The target was a galectin domain-containing protein from Bacillaceae, and the sequence used may represent just one of its domains. The binding site combined an exposed strand edge, the loop following that strand and the face of a neighbouring helix.

Target sequence: MVIVLNNHELIARDVKLKDQNEKTELSFYFKVTSETYHDITVLLYENDFRVQIPEKNITFSATIGQYATSINNLYEEGKEGDFFLLLVEK

Starting minibinder, 69 residues: SKSARLRSYLRFLAFTAKQAIELNPDDNSEKFKGFRKALEILENGEGEKADKEAFSYFERFEYITVNNQ

Folding the sequences together gives this model.
């Protein structure tokens, strides 16, 4: 599933979309590699997103409620890891 | 190089672990003790041996989780 955060297009897995306390919560995983894990620091710094889910015609504004990085050997070429985001509607 | 890539990845893990510790300063679990030990090694040591030792304290765990709420 494609999820767009500002200008960052992500291929999301295990997508969960819920309404909690009258606010939308969106959580998902995406793959990171030895070439892309640095891009995560940009996302963490922005922490203010126009969230788009084109397949569902959904758009909302959100901040990061939680994040997690898998611990892998991403210093080796060809290795993959996972990153988790939980976004909370503003 | 492989050593440079390991150091770069450790900086990423260290950044994430520092955020987790800052939000949970009283966490004395084995996980957080491990993160603090890894950070100490990186602050006090140089070279591939120190990097591999610090990484060993991270790789015991599957994730570093940071709760902003």
């Amino acid at each position: 599933m494609v999820i767009v955060l500002n200008n960052h297009e992500l291929i999301a897995r295990d997508v969960k979309l819920k309404d909690q306390n009258e606010k939308t919560e969106l959580s998902f995983y995406f793959k990171v590699t030895s070439e892309t894990y640095h891009d995560i620091t940009v996302l963490l710094y922005e922490n203010d997103f126009r969230v788009q889910i084109p397949e569902k015609n959904i758009t909302f504004s959100a901040t990061i409620g939680q994040y997690a990085t898998s611990i892998n050997n991403l210093y080796e070429e060809g290795k993959e890891g996972d990153f988790f985001l939980l976004l909370v509607e503003k | 190089s492989k050593s440079a890539r390991l150091r770069s990845y450790l900086r990423f893990l260290a950044f994430t672990a520092k955020q987790a510790i800052e939000l949970n300063p009283d966490d004395n679990s084995e996980k957080f003790k491990g993160f603090r030990k890894a950070l100490e090694i990186l602050e006090n040591g140089e070279g591939e041996k120190a990097d591999k030792e610090a990484f060993s304290y991270f790789e015991r765990f599957e994730y570093i989780t940071v709760n902003n709420q």

All structures and binding outcomes described here came from computational prediction, and none was measured.

In the starting design, binder residues 62 to 68 ran along the target's strand edge, making backbone hydrogen bonds to target G65, Y67, T69 and I71. The binder's first helix lay against target Y37, T69, I71 and Y75, and its third helix also reached I71 and Y75. Each candidate was made by substitution in the current lead, initially this design, and judged against it.

The first candidate combined F to I at position 12 with I to K at position 64. Binder F12 had nestled among target Y37, I40, T41 and T69, while binder I64 had paired with the backbone of target T69 and touched I71. The calculation strongly disfavored the pair, and no reliable bound arrangement emerged. Losing an aromatic ring and placing a charge on a largely nonpolar patch were both plausible causes.

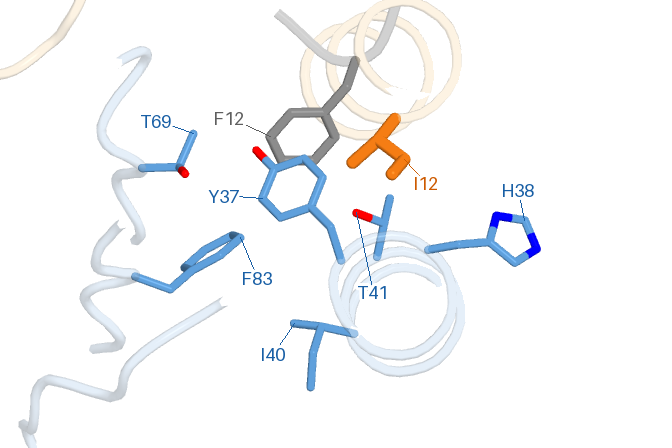
F to I at position 12 near target Y37, I40, T41 and T69, with the old side chain gray, the new one orange and target residues blue. Dashes in these pictures mark polar contacts in a single prediction; only those that persist from model to model count as bonds in the text.

Next came R to I at position 5, Y to E at position 9 and N to Y at position 68. Binder R5 had hydrogen-bonded to the backbone of target Y75, Y9 had lain among target Y37, N72, L74 and Y75, and N68 had bonded to the backbone of target I64 and G65. This candidate ranked worse and could not be placed with confidence. Loss of the well-surrounded tyrosine was a likely contributor, although its effect was not isolated.

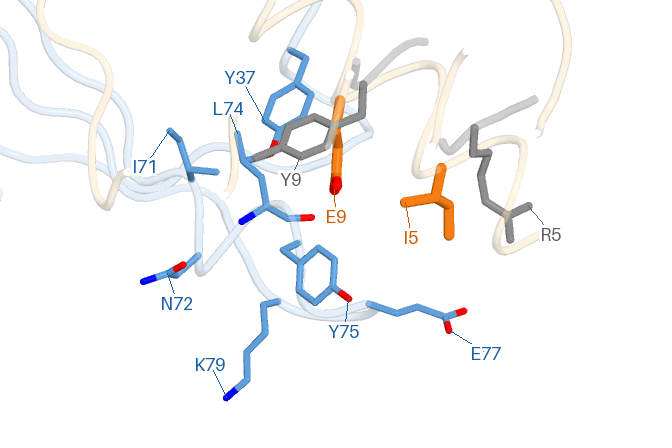
Y to E at position 9 and R to I at position 5, near target Y37, N72, L74 and Y75.

A single substitution, L to M at position 13, altered a first-helix residue that had rested on target I71. It came out far behind in the prediction, with no dependable pose. Methionine is also hydrophobic, so the result suggested that leucine's compact, branched shape mattered.

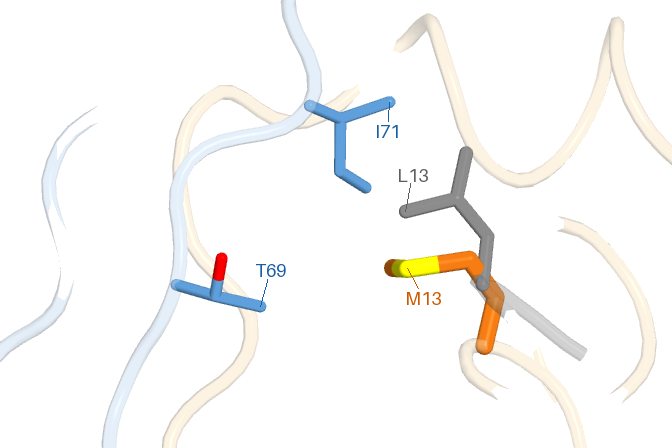
L to M at position 13, beside target T69 and I71.

Another candidate carried S to L at position 8, Y to M at position 9 and V to F at position 66. Binder S8 had hydrogen-bonded to target Y37 and H38, Y9 had bridged the target's helix and loop, and V66 had paired with target Y67. The set ranked far worse, and its placement was uncertain. Removing two hydrogen-bonding hydroxyls or crowding the strand with a ring could have been responsible.

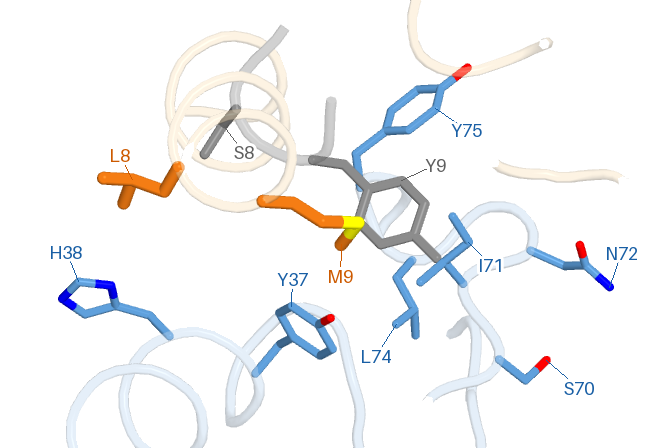
Y to M at position 9 and S to L at position 8, near target Y37, H38, N72 and Y75.

R to P at position 5 was tried with E to P at position 59 and E to Q at position 62. Binder R5 had held target Y75, E59 had grazed target I71, and E62 had bonded to I71 through its backbone. The combination was predicted to impair binding severely and yielded no trustworthy complex. Proline lacks the amide hydrogen that helices use, so it may have disturbed the first and third helices.

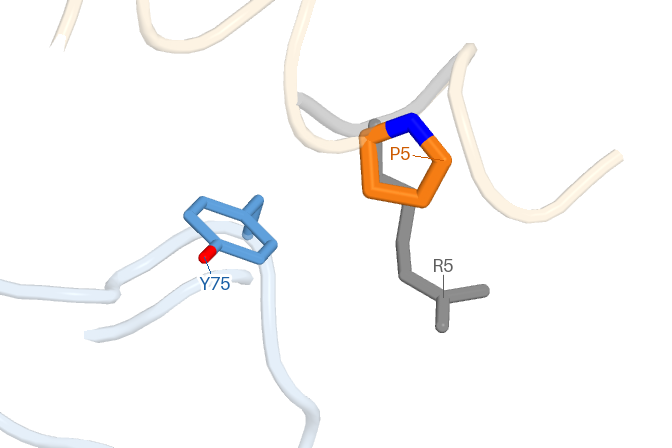
R to P at position 5 beside target Y75, with the candidate laid onto the earlier design's pose.

The following candidate had K to Y at position 2, F to L at position 61 and N to D at position 67. Binder K2 had leaned on target Y75, F61 had brushed target I71, and N67 had hydrogen-bonded to target Q66. It ranked worse. Y2 and L61 kept similar contacts, but D67 lost the hydrogen bond, perhaps because aspartate's side chain cannot donate one. The first helix also gained contacts with target L44 and Y67 while losing others with T41, T69 and I71, leaving no single culprit.

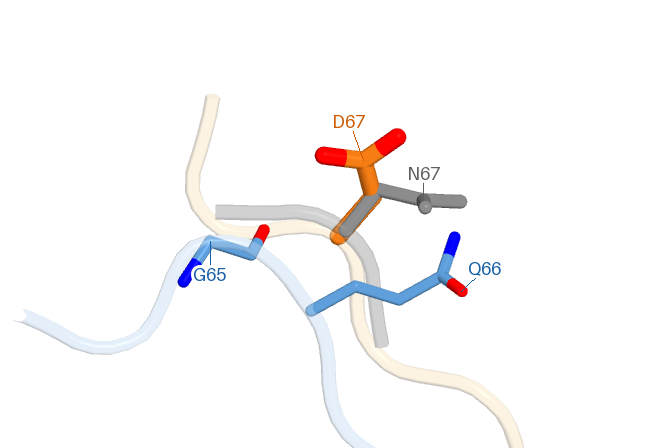
N to D at position 67, next to target G65 and Q66.

Y to L at position 63 replaced a strand residue whose ring had covered target A68, T69 and S70. The calculation heavily disfavored it and settled on no clear binding mode. Leucine probably could not lie across this stretch of strand as a flat ring did.

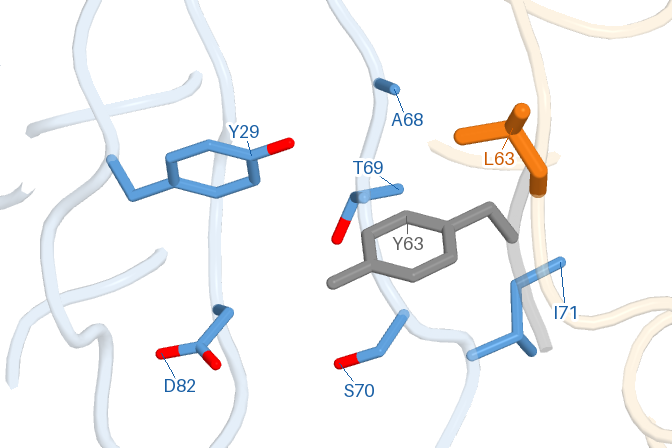
Y to L at position 63, over target A68, T69 and S70.

L to I at position 6, F to H at position 55 and V to Q at position 66 were then made together. Binder L6 and F55 had flanked target Y75, and V66 had sat against target Y67. The candidate came out far behind in the prediction and lacked a credible pose. Making two hydrophobic contacts more polar may have been costly, as may putting a beta-branched residue in the helix.

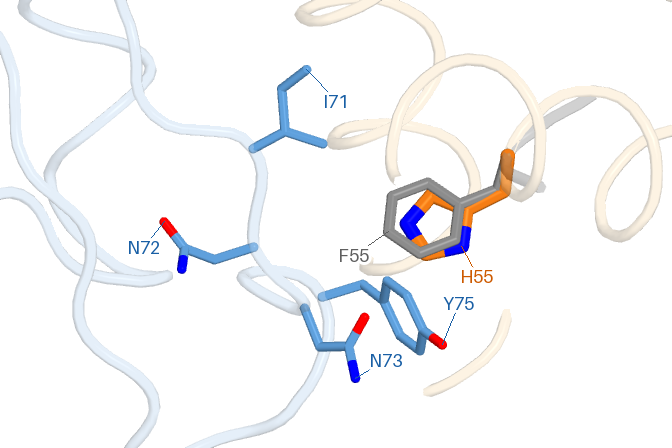
F to H at position 55 near target N73 and Y75, with the candidate superimposed on the earlier design's pose.

Y to W at position 63 again changed the ring lying over target A68, T69 and S70. It was predicted to improve binding, and this candidate became the current lead. Tryptophan kept those contacts and also reached target Y29 and D82. Its broader ring apparently spanned more of the target's sheet while preserving the flat face that leucine had lacked.

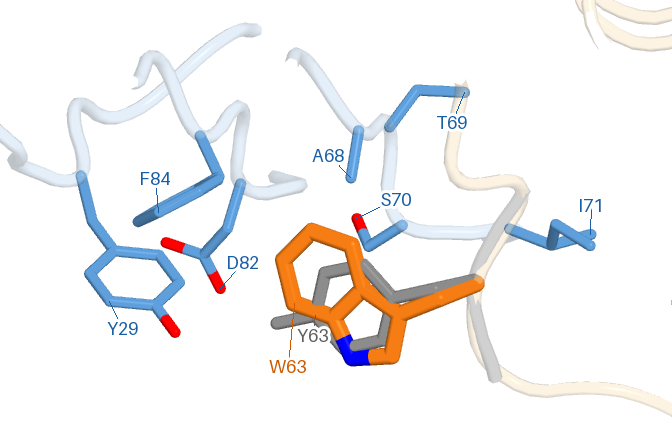
Y to W at position 63, among target Y29, A68, T69, S70 and D82.

In the third helix, F to L at position 55 was paired with E to I at position 59. Binder F55 had pressed against target Y75, whereas E59 had only skimmed target I71. The pair ranked far worse. L55 still met Y75 and I59 now sat against I71, while binder S8 lost its hydrogen bond to target Y37. Lost aromatic packing may have mattered, but the contacts did not readily explain so large a drop.

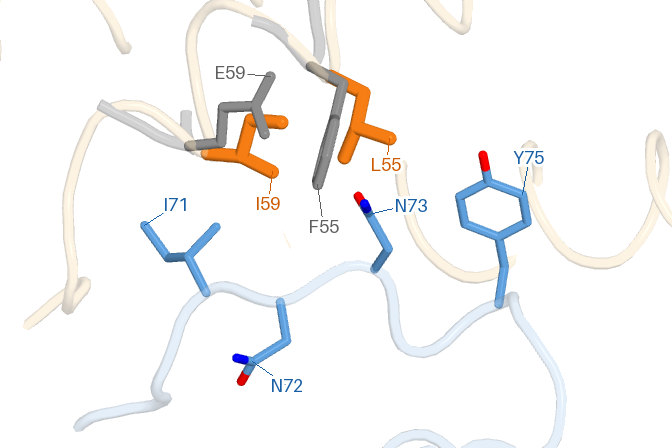
F to L at position 55 and E to I at position 59, near target I71 and Y75.

K to E at position 52 and E to K at position 59 swapped two charges in the same helix. Binder K52 had made no lasting target contact, and E59 had lain at the fringe of target I71. The swap was favored by the calculation, and both substitutions were carried forward. Neither residue gained a contact, and the bond from binder S8 to target Y37 disappeared here too, suggesting that it was dispensable. Longer-range electrostatics offered a possible explanation where the contacts gave none.

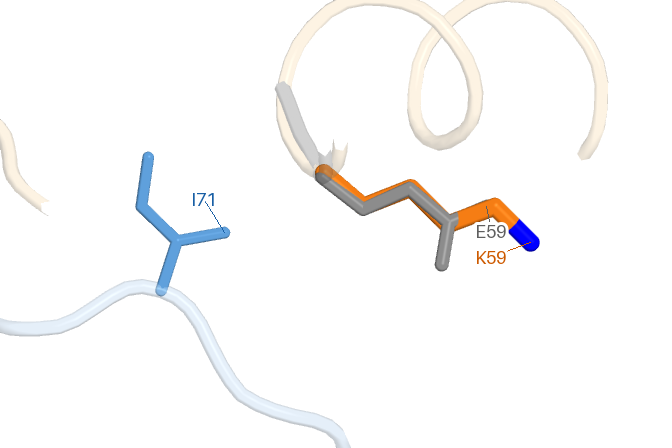
E to K at position 59, near target I71.

L to K at position 13 exchanged the leucine resting on target I71 for a charged residue. It was predicted to impair binding greatly, and the binder's position became uncertain. Burying a charge is costly, but since neutral methionine had also fared badly, loss of leucine's fit was the likelier common cause.

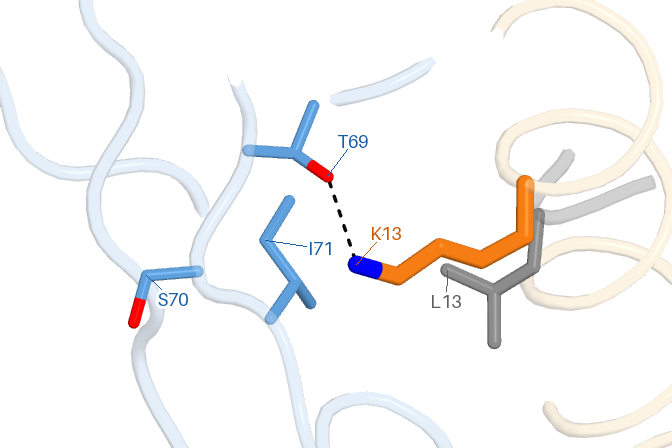
L to K at position 13, beside target T69, S70 and I71.

L to N at position 6 came with W to Y at position 63. Binder L6 had touched target Y75, and W63 had extended to target Y29 and D82. This candidate ranked far worse. Tyrosine gave up that extra reach. N6 still touched Y75, but neighbouring binder residues lost contacts with target Y37, H38 and Y75 and gained others with S34 and S70. The earlier tyrosine and tryptophan comparison implicated the reversal, and the polar asparagine may have added to the cost.

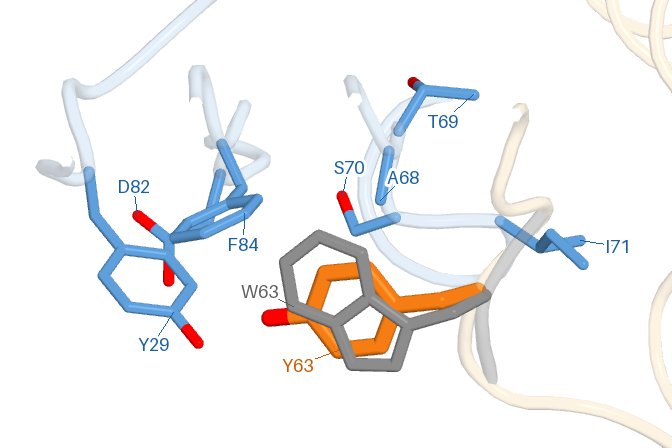
W to Y at position 63, among target Y29, A68, S70 and D82.

K to Y at position 59 put a ring where lysine had scarcely reached target I71. The calculation strongly disfavored it. The tyrosine lay against target I71 and N72, while binder I64 lost its packing against target T69. Bulk here may have disturbed the adjoining strand. As with isoleucine at this position, closer contact had not brought a better prediction.

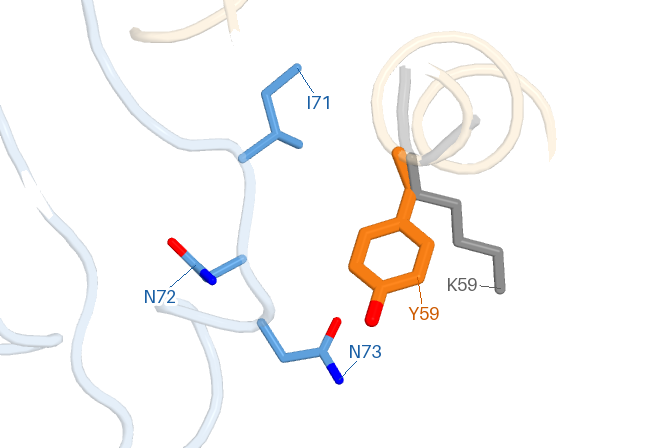
K to Y at position 59, alongside target I71, N72 and N73.

T to M at position 16 changed a first-helix residue that had contacted target T69. It came out ahead in the prediction and joined the current lead. Methionine retained T69 and added target Y67, A68 and F83. Its long, flexible side chain probably filled a hydrophobic recess beyond threonine's reach, and methionine also generally suits helices better.

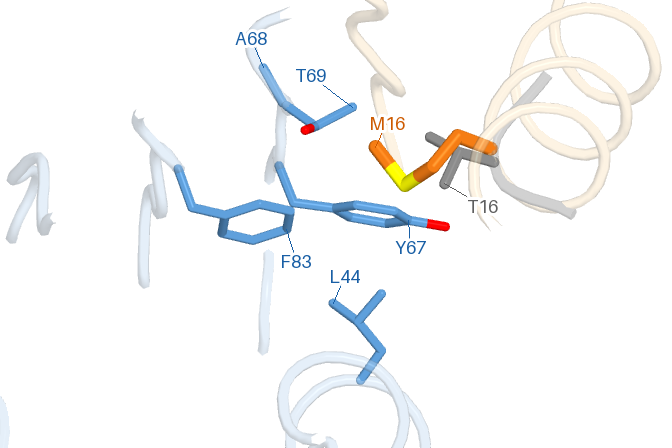
T to M at position 16, among target Y67, A68, T69 and F83.

W to K at position 63 replaced the ring spanning target Y29, A68, T69, S70 and D82. The candidate ranked worse. Lysine made only glancing contact with target T69, S70 and I71 and formed no salt bridge to D82, although binder F15 gained contacts with target T41 and L44. This surface seemed to reward aromatic coverage more than a complementary charge.

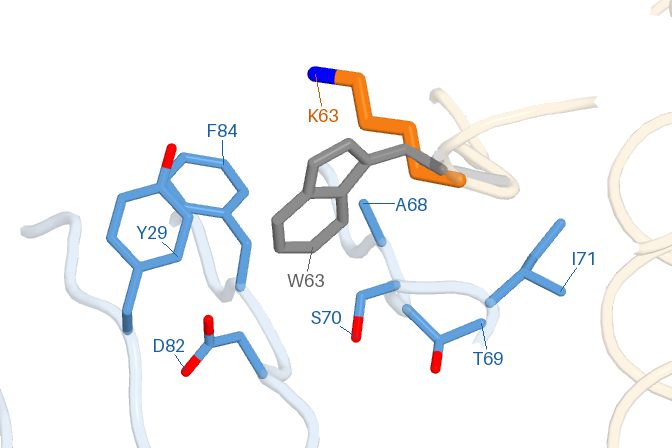
W to K at position 63, near target Y29, T69, S70 and D82.

A further candidate combined Q to V at position 19, F to L at position 58 and I to R at position 64. Binder Q19 and F58 had lightly touched target Y67 and I71, respectively, while binder I64 had sat against target T69 and I71. It came out far behind in the prediction, without a convincing pose. A charge at position 64 was again a suspect, though neither lysine nor arginine had been tested there alone.

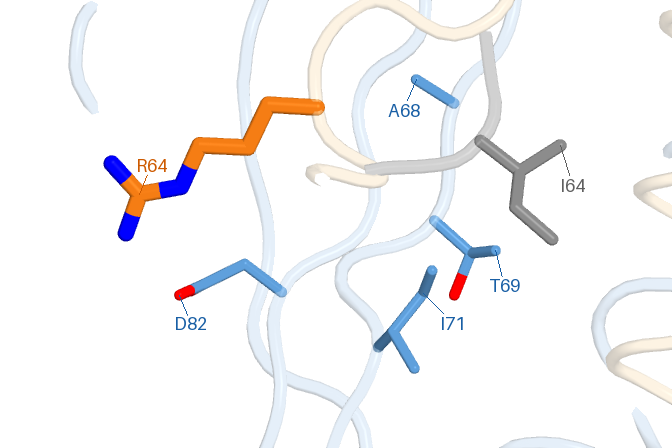
I to R at position 64 near target T69 and I71, with the candidate overlaid on the earlier design's pose.

N to A at position 24, G to A at position 34 and E to K at position 62 were introduced together. Binder N24, in a loop, and G34, in the second helix, had made no persistent target contact, and E62 had shared a backbone hydrogen bond with target I71. The candidate ranked better and became the current lead. K62 kept the backbone bond, and binder F35 now settled against I71. Alanine may have steadied the second helix, or the charge reversal may have helped, but their contributions could not be separated.

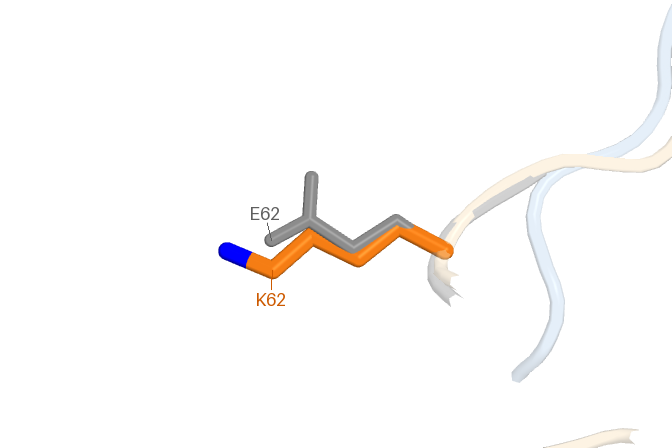
E to K at position 62, with no target residue close enough to be drawn.

That candidate was the best overall, ranking far better than the start with a confidently predicted interface. It carried M16, A24, A34, E52, K59, K62 and W63 as its accumulated substitutions.

Final sequence: SKSARLRSYLRFLAFMAKQAIELAPDDNSEKFKAFRKALEILENGEGEKADEEAFSYFKRFKWITVNNQ

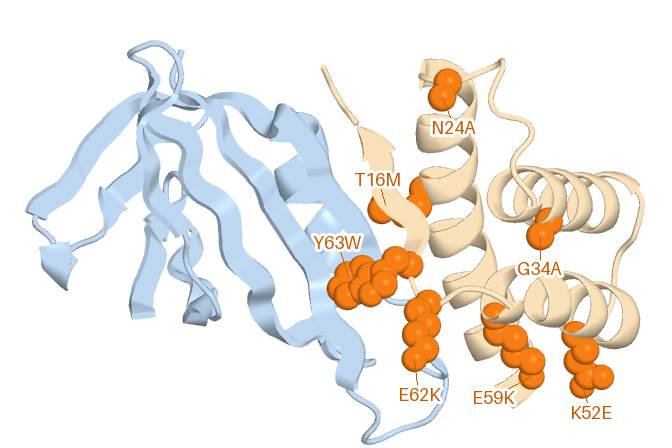
The whole final complex, with the target pale blue, the binder pale orange and side chains that differ from the start as orange spheres.

Taken together, the predictions favored a binder that paired a strand with target G65 to I71 and laid a helix alongside it. The clearest preferences came from single substitutions: a broad aromatic ring at binder position 63 reaching target Y29 and D82, a long hydrophobic side chain at 16 reaching target Y67 and F83, and leucine at 13 against target I71. Combined substitutions gave less direct support for keeping aromatic residues at binder positions 9, 12 and 55, nonpolar ones at 6, 64 and 66, and hydrogen-bonding ones at 5, 8, 67 and 68. Lysine was accommodated at the rim, at positions 59 and 62.

The calculations disfavored removing the ring at 63, putting methionine or lysine at 13 and placing tyrosine at 59. Candidates with prolines in the helices, or with polar and charged groups in place of hydrophobic interface residues, also fell behind. Added bulk was favored where it extended existing packing across the target's sheet.